Designing a nanobody against p-hydroxyphenylacetate 3-hydroxylase reductase

The target is the reductase component of p-hydroxyphenylacetate 3-hydroxylase from Pseudomonadota.

Target sequence: MFEPSPERFRAALGRFATGVTIVTARAADGAPVGLTANSFNSVSLEPPLVLWSLALRSRALPVFESAAHYAIHVLGVTQQALAQRFASRQADRWAGVAWTPNADGVPLLPDCAAVFECRSRSRYVEGDHVILVAEVLRCRHDGTASPLLYHGGRFYTEHPL

Starting nanobody binder, numbered sequentially along the chain: QVQLQESGGGLVQSGGSLRLSCAASRNGNVFGTMGWYRQAPGNQRELVASISLSRITNYVDSVKGRFTISRDIAENTVYLQMNSLNPEDTAVYYCKGDTIYNGEKYAYWGKGTQVTVSS

Modelled complex:
């Protein structure tokens, strides 16, 4: 039987290679917040929309449920340590991390393969996650950056065929 | 379009209990914080209790220990369990929900439901 047990479902999901992102915002008290996510996807070109999803039990949910703006950073291969840092339960994820605020006060991380500066548009609860839809206000990319890829629970980068 | 529908109000004896419900339309943008407010004649509308999408709660001091707010996120519904009611709790109770659309917060209110506590 092919019932989607948690183990079987995660294994099947892991066959889909993704990029790796860090999503950043500012908490109400002004503190930077960030988390590693691989649920990023495009939604629309006109208007320019993206989505990602966040677990309802995430400690970051209070920030993202209130945030009018946030940024999504597509990581390059040299940023594996940063991805692991923002996926961890480390109490001070931001110690020693370089960042600058954008026009909306959102923390921007340097040297990423792409950055999407977002305005929260809408959100939709499905199962144990919330889908967060955003309009992209500004974006940029570095075409020379090799991507950080996530596949089968491991990190990789590209190798041209 | 967002609609809030309260139910569960009524007349109850002092010391009694009521449970208020507020359902929001299920298709579309989900509310962040939902809450209950009340207004007695001649008074301003005041917060009673609120609950965030993260289930962080807040209560006015006069109801702590007696009232409990909860929500069913999947059904976009908020509840107020009111125990140990006293005549000072008599008011119209309003449901409120807020949401974010295009970076801006919007507040939506229900029509209200009457709670009357007799001595």
């Amino acid at each position: 039987m092919f019932e989607p047990s948690p183990e079987r479902f995660r294994a099947a999901l892991g066959r889909f290679a993704t990029g790796v992102t860090i999503v950043t915002a500012r908490a109400a008290d002004g503190a930077p917040v960030g988390l590693t996510a691989n649920s990023f996807n495009s939604v629309s070109l006109e208007p320019p929309l993206v989505l990602w999803s966040l677990a309802l039990r995430s400690r970051a949910l209070p920030v993202f449920e209130s945030a009018a703006h946030y940024a999504i950073h597509v990581l390059g291969v040299t940023q594996q340590a940063l991805a692991q840092r923002f996926a961890s339960r480390q109490a001070d994820r931001w110690a020693g991390v370089a960042w600058t605020p954008n026009a909306d006060g959102v923390p921007l991380l340097p040297d990423c393969a792409a950055v999407f500066e977002c305005r929260s548009r809408s959100r939709y609860v499905e199962g144990d996650h919330v889908i967060l839809v955003a309009e992209v206000l500004r974006c940029r990319h570095d075409g020379t950056a090799s991507p950080l890829l996530y596949h089968g629970g491991r990190f990789y980068t590209e190798h041209p065929l | 379009q967002v609609q809030l529908q309260e139910s569960g109000g009524g007349l109850v004896q002092s010391g009694g209990s009521l449970r208020l419900s507020c359902a929001a339309s299920r298709n579309g943008n989900v509310f962040g914080t939902m809450g209950w407010y009340r207004q007695a004649p001649g008074n301003q509308r005041e917060l009673v209790a609120s609950i965030s999408l993260s289930r962080i709660t807040n209560y006015v001091d006069s109801v702590k220990g007696r009232f409990t707010i909860s929500r069913d996120i999947a059904e976009n519904t908020v509840y107020l369990q009111m125990n140990s009611l006293n005549p000072e709790d008599t008011a119209v109770y309003y449901c409120k929900g807020d949401t974010i659309y295009n970076g801006e917060k919007y507040a939506y209110w229900g029509k209200g439901t009457q709670v009357t506590v007799s001595s």

All structures and binding outcomes here are computed predictions, not measurements.

1. How does p.Gly103Phe look for binding? Very poor: predicted binding deteriorates sharply, and the starting design remains the incumbent. Gly103, in the binder's CDR3 loop, makes a backbone-to-backbone hydrogen bond with target Ser120, whereas the mutant cannot be placed reliably. A bulky, less flexible residue may obstruct that close approach.

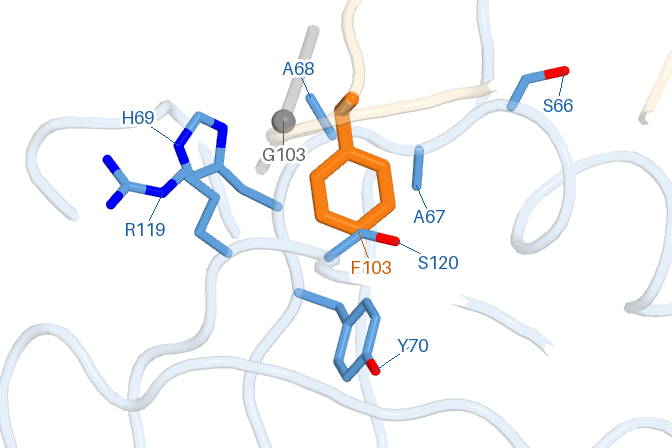
The p.Gly103Phe mutant laid onto the earlier pose, with the old residue gray, the new side chain orange and target residues, including Arg119 and Ser120, blue. Dashes in these pictures mark polar contacts in a single prediction; some don't hold up in repeat predictions, and the text doesn't count them.

2. Is the p.Thr99Gln mutant an improvement over the incumbent? Yes, a predicted improvement, and it is carried forward. Both threonine and glutamine at this CDR3 position only graze target Arg123, but neighboring binder Ile100 now rests against that arginine. The benefit may therefore be indirect.

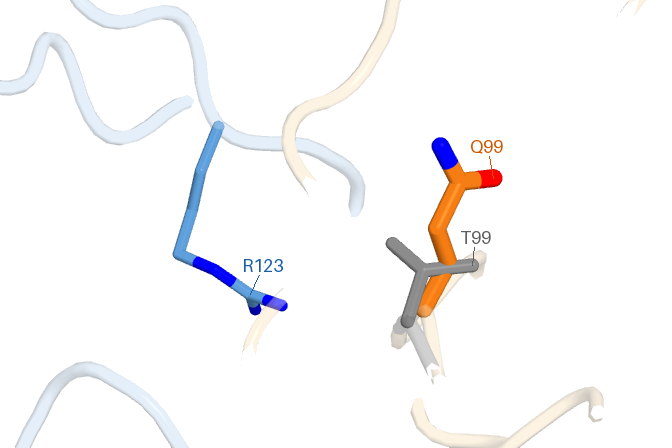
The p.Thr99Gln substitution beside target Arg123.

3. Which direction does binding move with p.Leu53Lys? Steeply downward in the prediction, so leucine stays. In CDR2, Leu53 lies against target Leu61 and Glu65, and its backbone hydrogen-bonds to Glu65. Lysine might seem a natural partner for that glutamate, yet no convincing binding arrangement emerges. The site probably needs a nonpolar side chain.

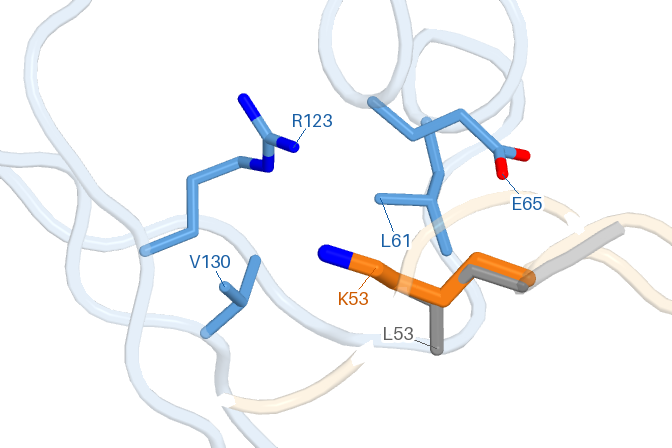
The p.Leu53Lys mutant overlaid on the earlier pose, with target Leu61, Glu65, Arg123 and Val130.

4. What's the likely effect of p.Leu53Asn? A large predicted loss in binding, and the incumbent stands. Asparagine is close to leucine in size but polar, and the mutant's placement is again uncertain. Together with the lysine result, this suggests that leucine's hydrophobic contact with target Leu61 matters.

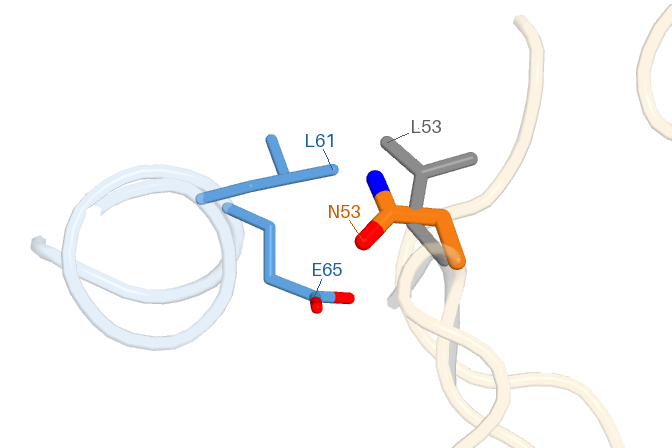
The p.Leu53Asn mutant overlaid on the earlier pose, with target Leu61 and Glu65.

5. How does p.Gly32Ile look for binding? Promising: modelled binding improves, making this the incumbent. Gly32 in CDR1 only brushes target Glu65, while isoleucine reaches Ser66 on the same helix. Binder Ser52 also gains a hydrogen bond to target Glu65. The added side chain plausibly fills space that glycine leaves empty.

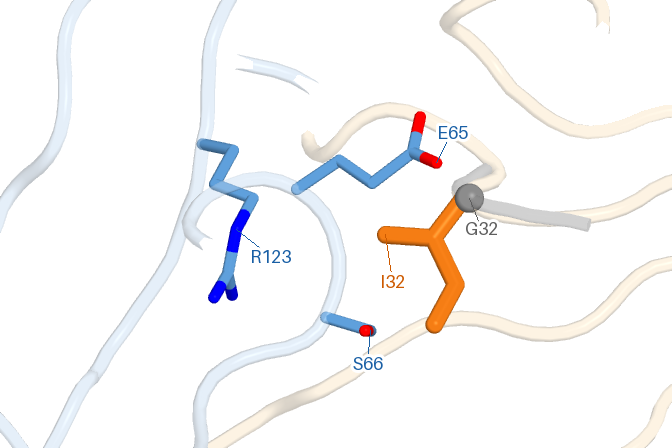
The p.Gly32Ile substitution with target Glu65, Ser66 and Arg123.

6. Does p.Asn29Thr improve on the incumbent? No, it is predicted to be a big step backward and is dropped. Asn29 in CDR1 touches target Ser122 and hydrogen-bonds to the backbone of Arg123. Threonine holds no lasting contact, perhaps because it lacks the amide's reach. New contacts from binder Ile32 to target Arg123, and from binder Tyr101 to target Ser122, do not compensate.

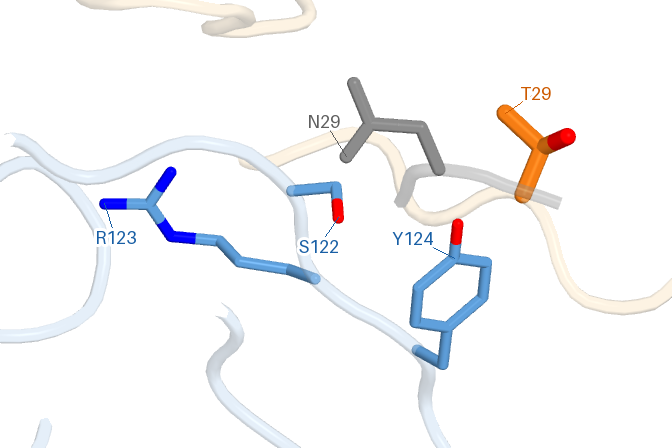
The p.Asn29Thr substitution with target Ser122, Arg123 and Tyr124.

7. Which way does binding move with p.Phe31Leu and p.Ser52Thr together? Upward, as computed, and both are kept. Position 31 in CDR1 has no persistent target contact before or after. In CDR2, threonine preserves serine's hydroxyl group and the hydrogen bond to target Glu65. Binder Leu53 gains contact with target Leu56, but neither substitution can be credited alone.

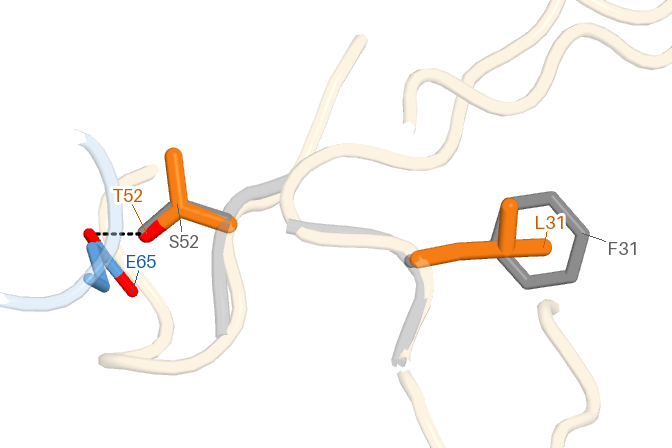
The p.Ser52Thr and p.Phe31Leu substitutions with target Glu65.

8. What's the likely effect of p.Ile56Leu? No real change in predicted binding, so isoleucine stays. Either side chain at this CDR2 position leans on target Pro62, which appears to accept both hydrophobic shapes.

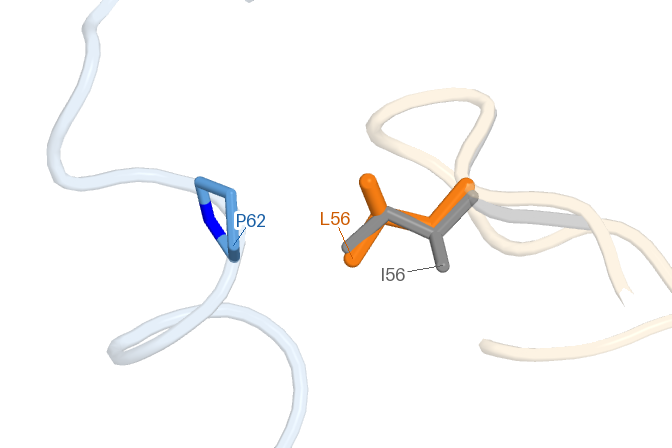
The p.Ile56Leu substitution beside target Pro62.

9. How do p.Ile32Arg and p.Asn102Glu look together? Very poor: predicted binding falls far, and neither is kept. Binder Ile32 by now lies against target Glu65, and arginine touches Ser66 as well. In CDR3, Glu102 retains the backbone hydrogen bond to target Arg121 and adds a salt bridge to it, while binder Leu53 loses contact with target Leu56. The blame cannot be divided, but a new charge pair evidently guarantees no gain.

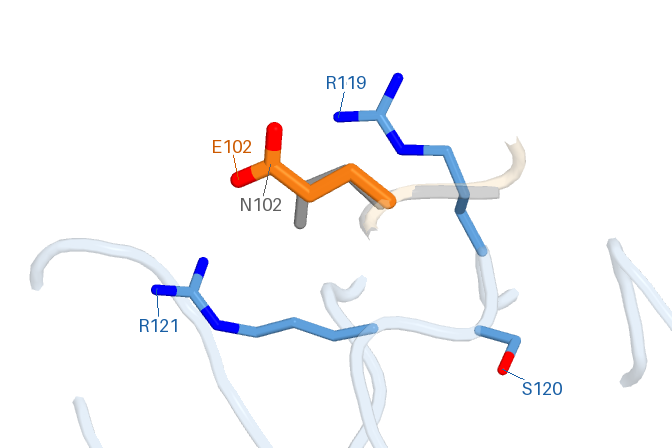
The p.Asn102Glu substitution with target Arg119, Ser120 and Arg121.

10. Is the mutant combining p.Leu53Ile and p.Gly103Pro an improvement? No, it is a major predicted setback, and the incumbent holds. Binder Leu53 nestles among target Leu56, Leu61, Glu65 and Val125, and binder Gly103 bonds to the backbone of target Ser120. The mutant has no dependable placement. Isoleucine branches closer to the backbone, while proline stiffens the chain and removes its amide hydrogen; either could be responsible.

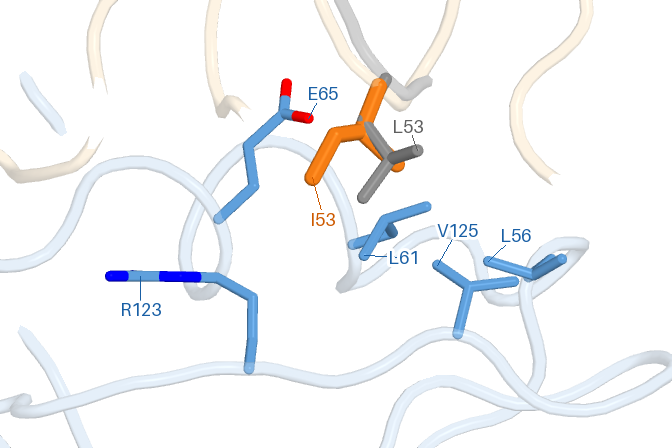
The p.Leu53Ile substitution with target Leu56, Leu61, Glu65, Arg123 and Val125.

11. Where does binding go with p.Ser54Leu and p.Tyr101Ala? Far downward in the prediction, so both are discarded. Ser54 in CDR2 touches target Leu61 and Pro62 and hydrogen-bonds to Glu65 through backbone and side chain. Tyr101 in CDR3 lies against target Arg121. The mutant complex is too uncertain to interpret, though losing either the serine hydroxyl or the aromatic ring could hurt.

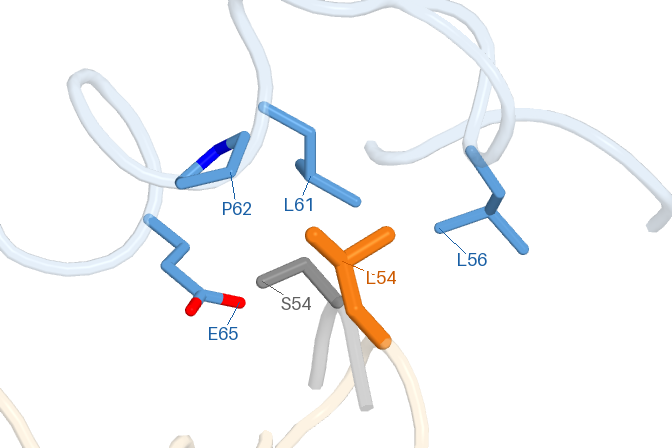
The p.Ser54Leu substitution with target Leu56, Leu61, Pro62 and Glu65.

12. What's the likely effect of p.Ser54Lys? A heavy loss in computed binding, so serine remains. Its hydrogen bonds to target Glu65 give way to a complex with no trustworthy geometry. As with leucine, a larger side chain may not fit where serine tucks against the helix, even with a complementary charge.

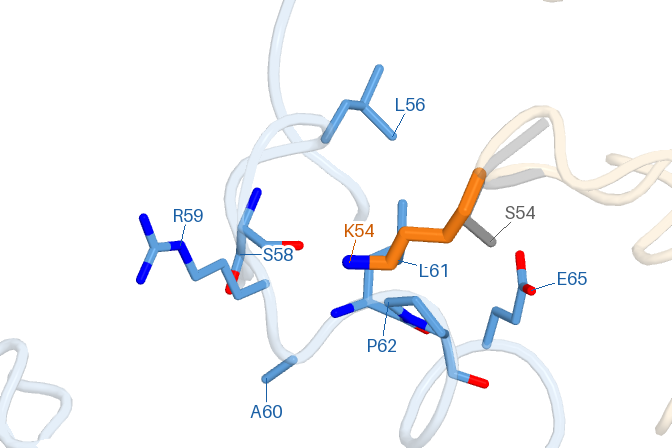
The p.Ser54Lys mutant overlaid on the earlier pose, near target Leu61, Pro62 and Glu65.

13. How does p.Ile32Phe look for binding? Unremarkable: predicted binding is about the same, and the incumbent keeps isoleucine. The ring maintains contact with target Glu65 and adds Ser66. This CDR1 position seems to tolerate more hydrophobic bulk without rewarding it.

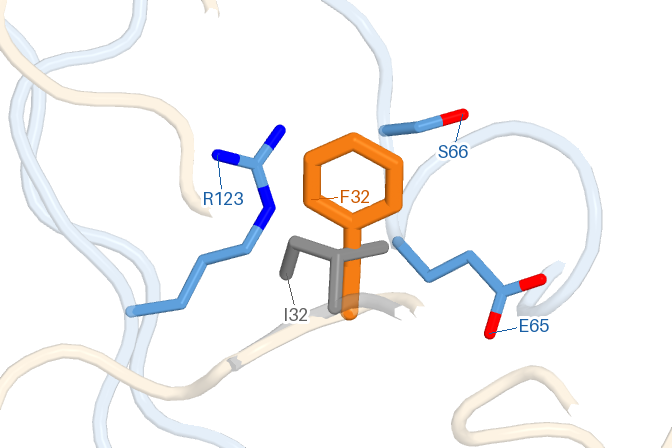
The p.Ile32Phe substitution with target Glu65, Ser66 and Arg123.

14. Is p.Gly28Ile an improvement over the incumbent? No, it is a predicted step backward and is set aside. Both residues at this CDR1 position merely skim target Arg123 and Tyr124, while binder Leu53 loses its packing against target Glu65. Glycine's flexibility may help the loops settle.

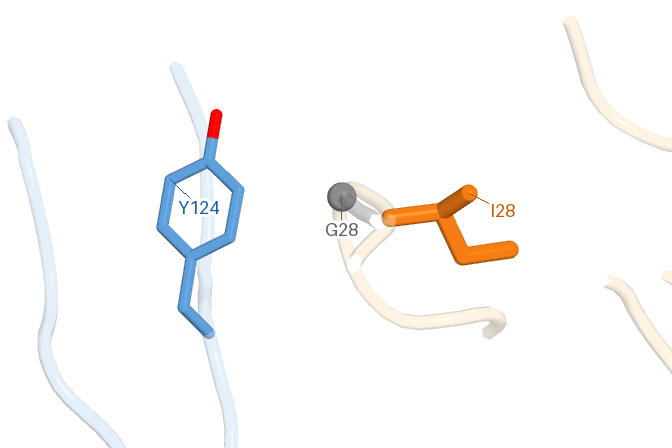
The p.Gly28Ile substitution beside target Tyr124.

15. Which direction does binding move with p.Met34Arg? Upward in the prediction, and the substitution is kept. Neither residue at this CDR1 position keeps contact with the target, so direct contacts do not explain the gain. Binder Asn29, however, leaves target Ser122 and Arg123 to touch Val125 and hydrogen-bond with its backbone, while binder Val30 loses its backbone bond to target Arg123. Arginine may act by repositioning the loop.

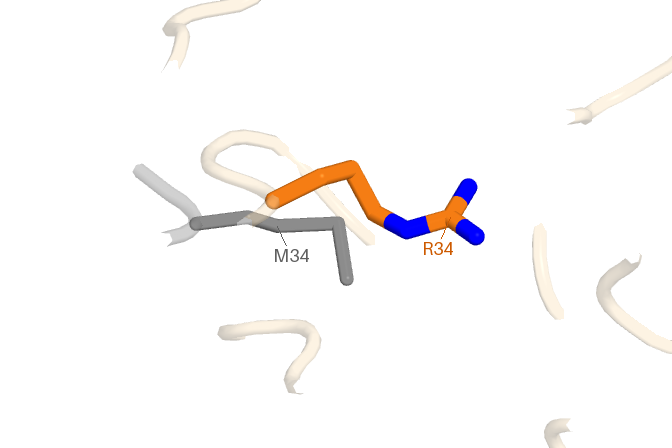
The p.Met34Arg substitution, with no target residue close enough to draw.

The best design carries p.Phe31Leu, p.Gly32Ile, p.Met34Arg, p.Ser52Thr and p.Thr99Gln. It is predicted to bind far better than the start, with a confidently modelled interface.

Final sequence: QVQLQESGGGLVQSGGSLRLSCAASRNGNVLITRGWYRQAPGNQRELVASITLSRITNYVDSVKGRFTISRDIAENTVYLQMNSLNPEDTAVYYCKGDQIYNGEKYAYWGKGTQVTVSS

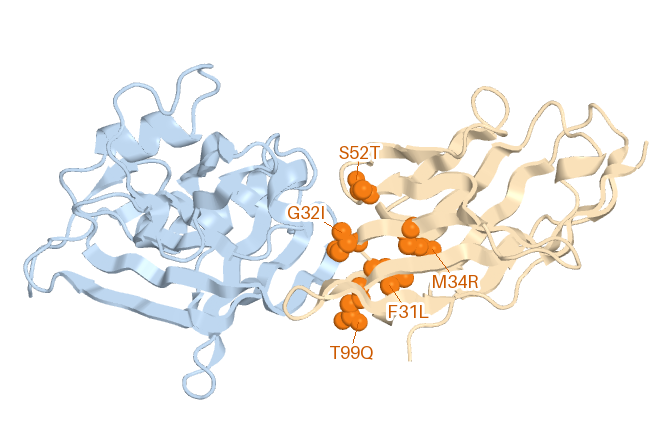
The final complex, with the target pale blue, the binder pale orange and side chains that differ from the start as orange spheres.

What does this target want from a binder? The predictions favor a CDR2 fitted to the helix bearing target Glu65, with small hydroxyl-bearing residues at binder positions 52 and 54 bonding to that glutamate. Between them, leucine at 53 meets target Leu56, Leu61, Val125 and Val130. In CDR1, they favor isoleucine or phenylalanine at 32, and asparagine at 29 for hydrogen bonds to target Val125 and Glu126. In CDR3, Ile100 meets target Ser66, while the binder's aromatic Tyr101 and the backbone of Asn102 engage target Arg121. Binder Arg34 and Gln99 seem to help indirectly.

The predictions disfavor polar replacements for binder Leu53, large ones for Ser54, threonine at 29, and bulk in place of Gly28 or Gly103. They also caution against adding a charge simply because the target offers an opposite one nearby.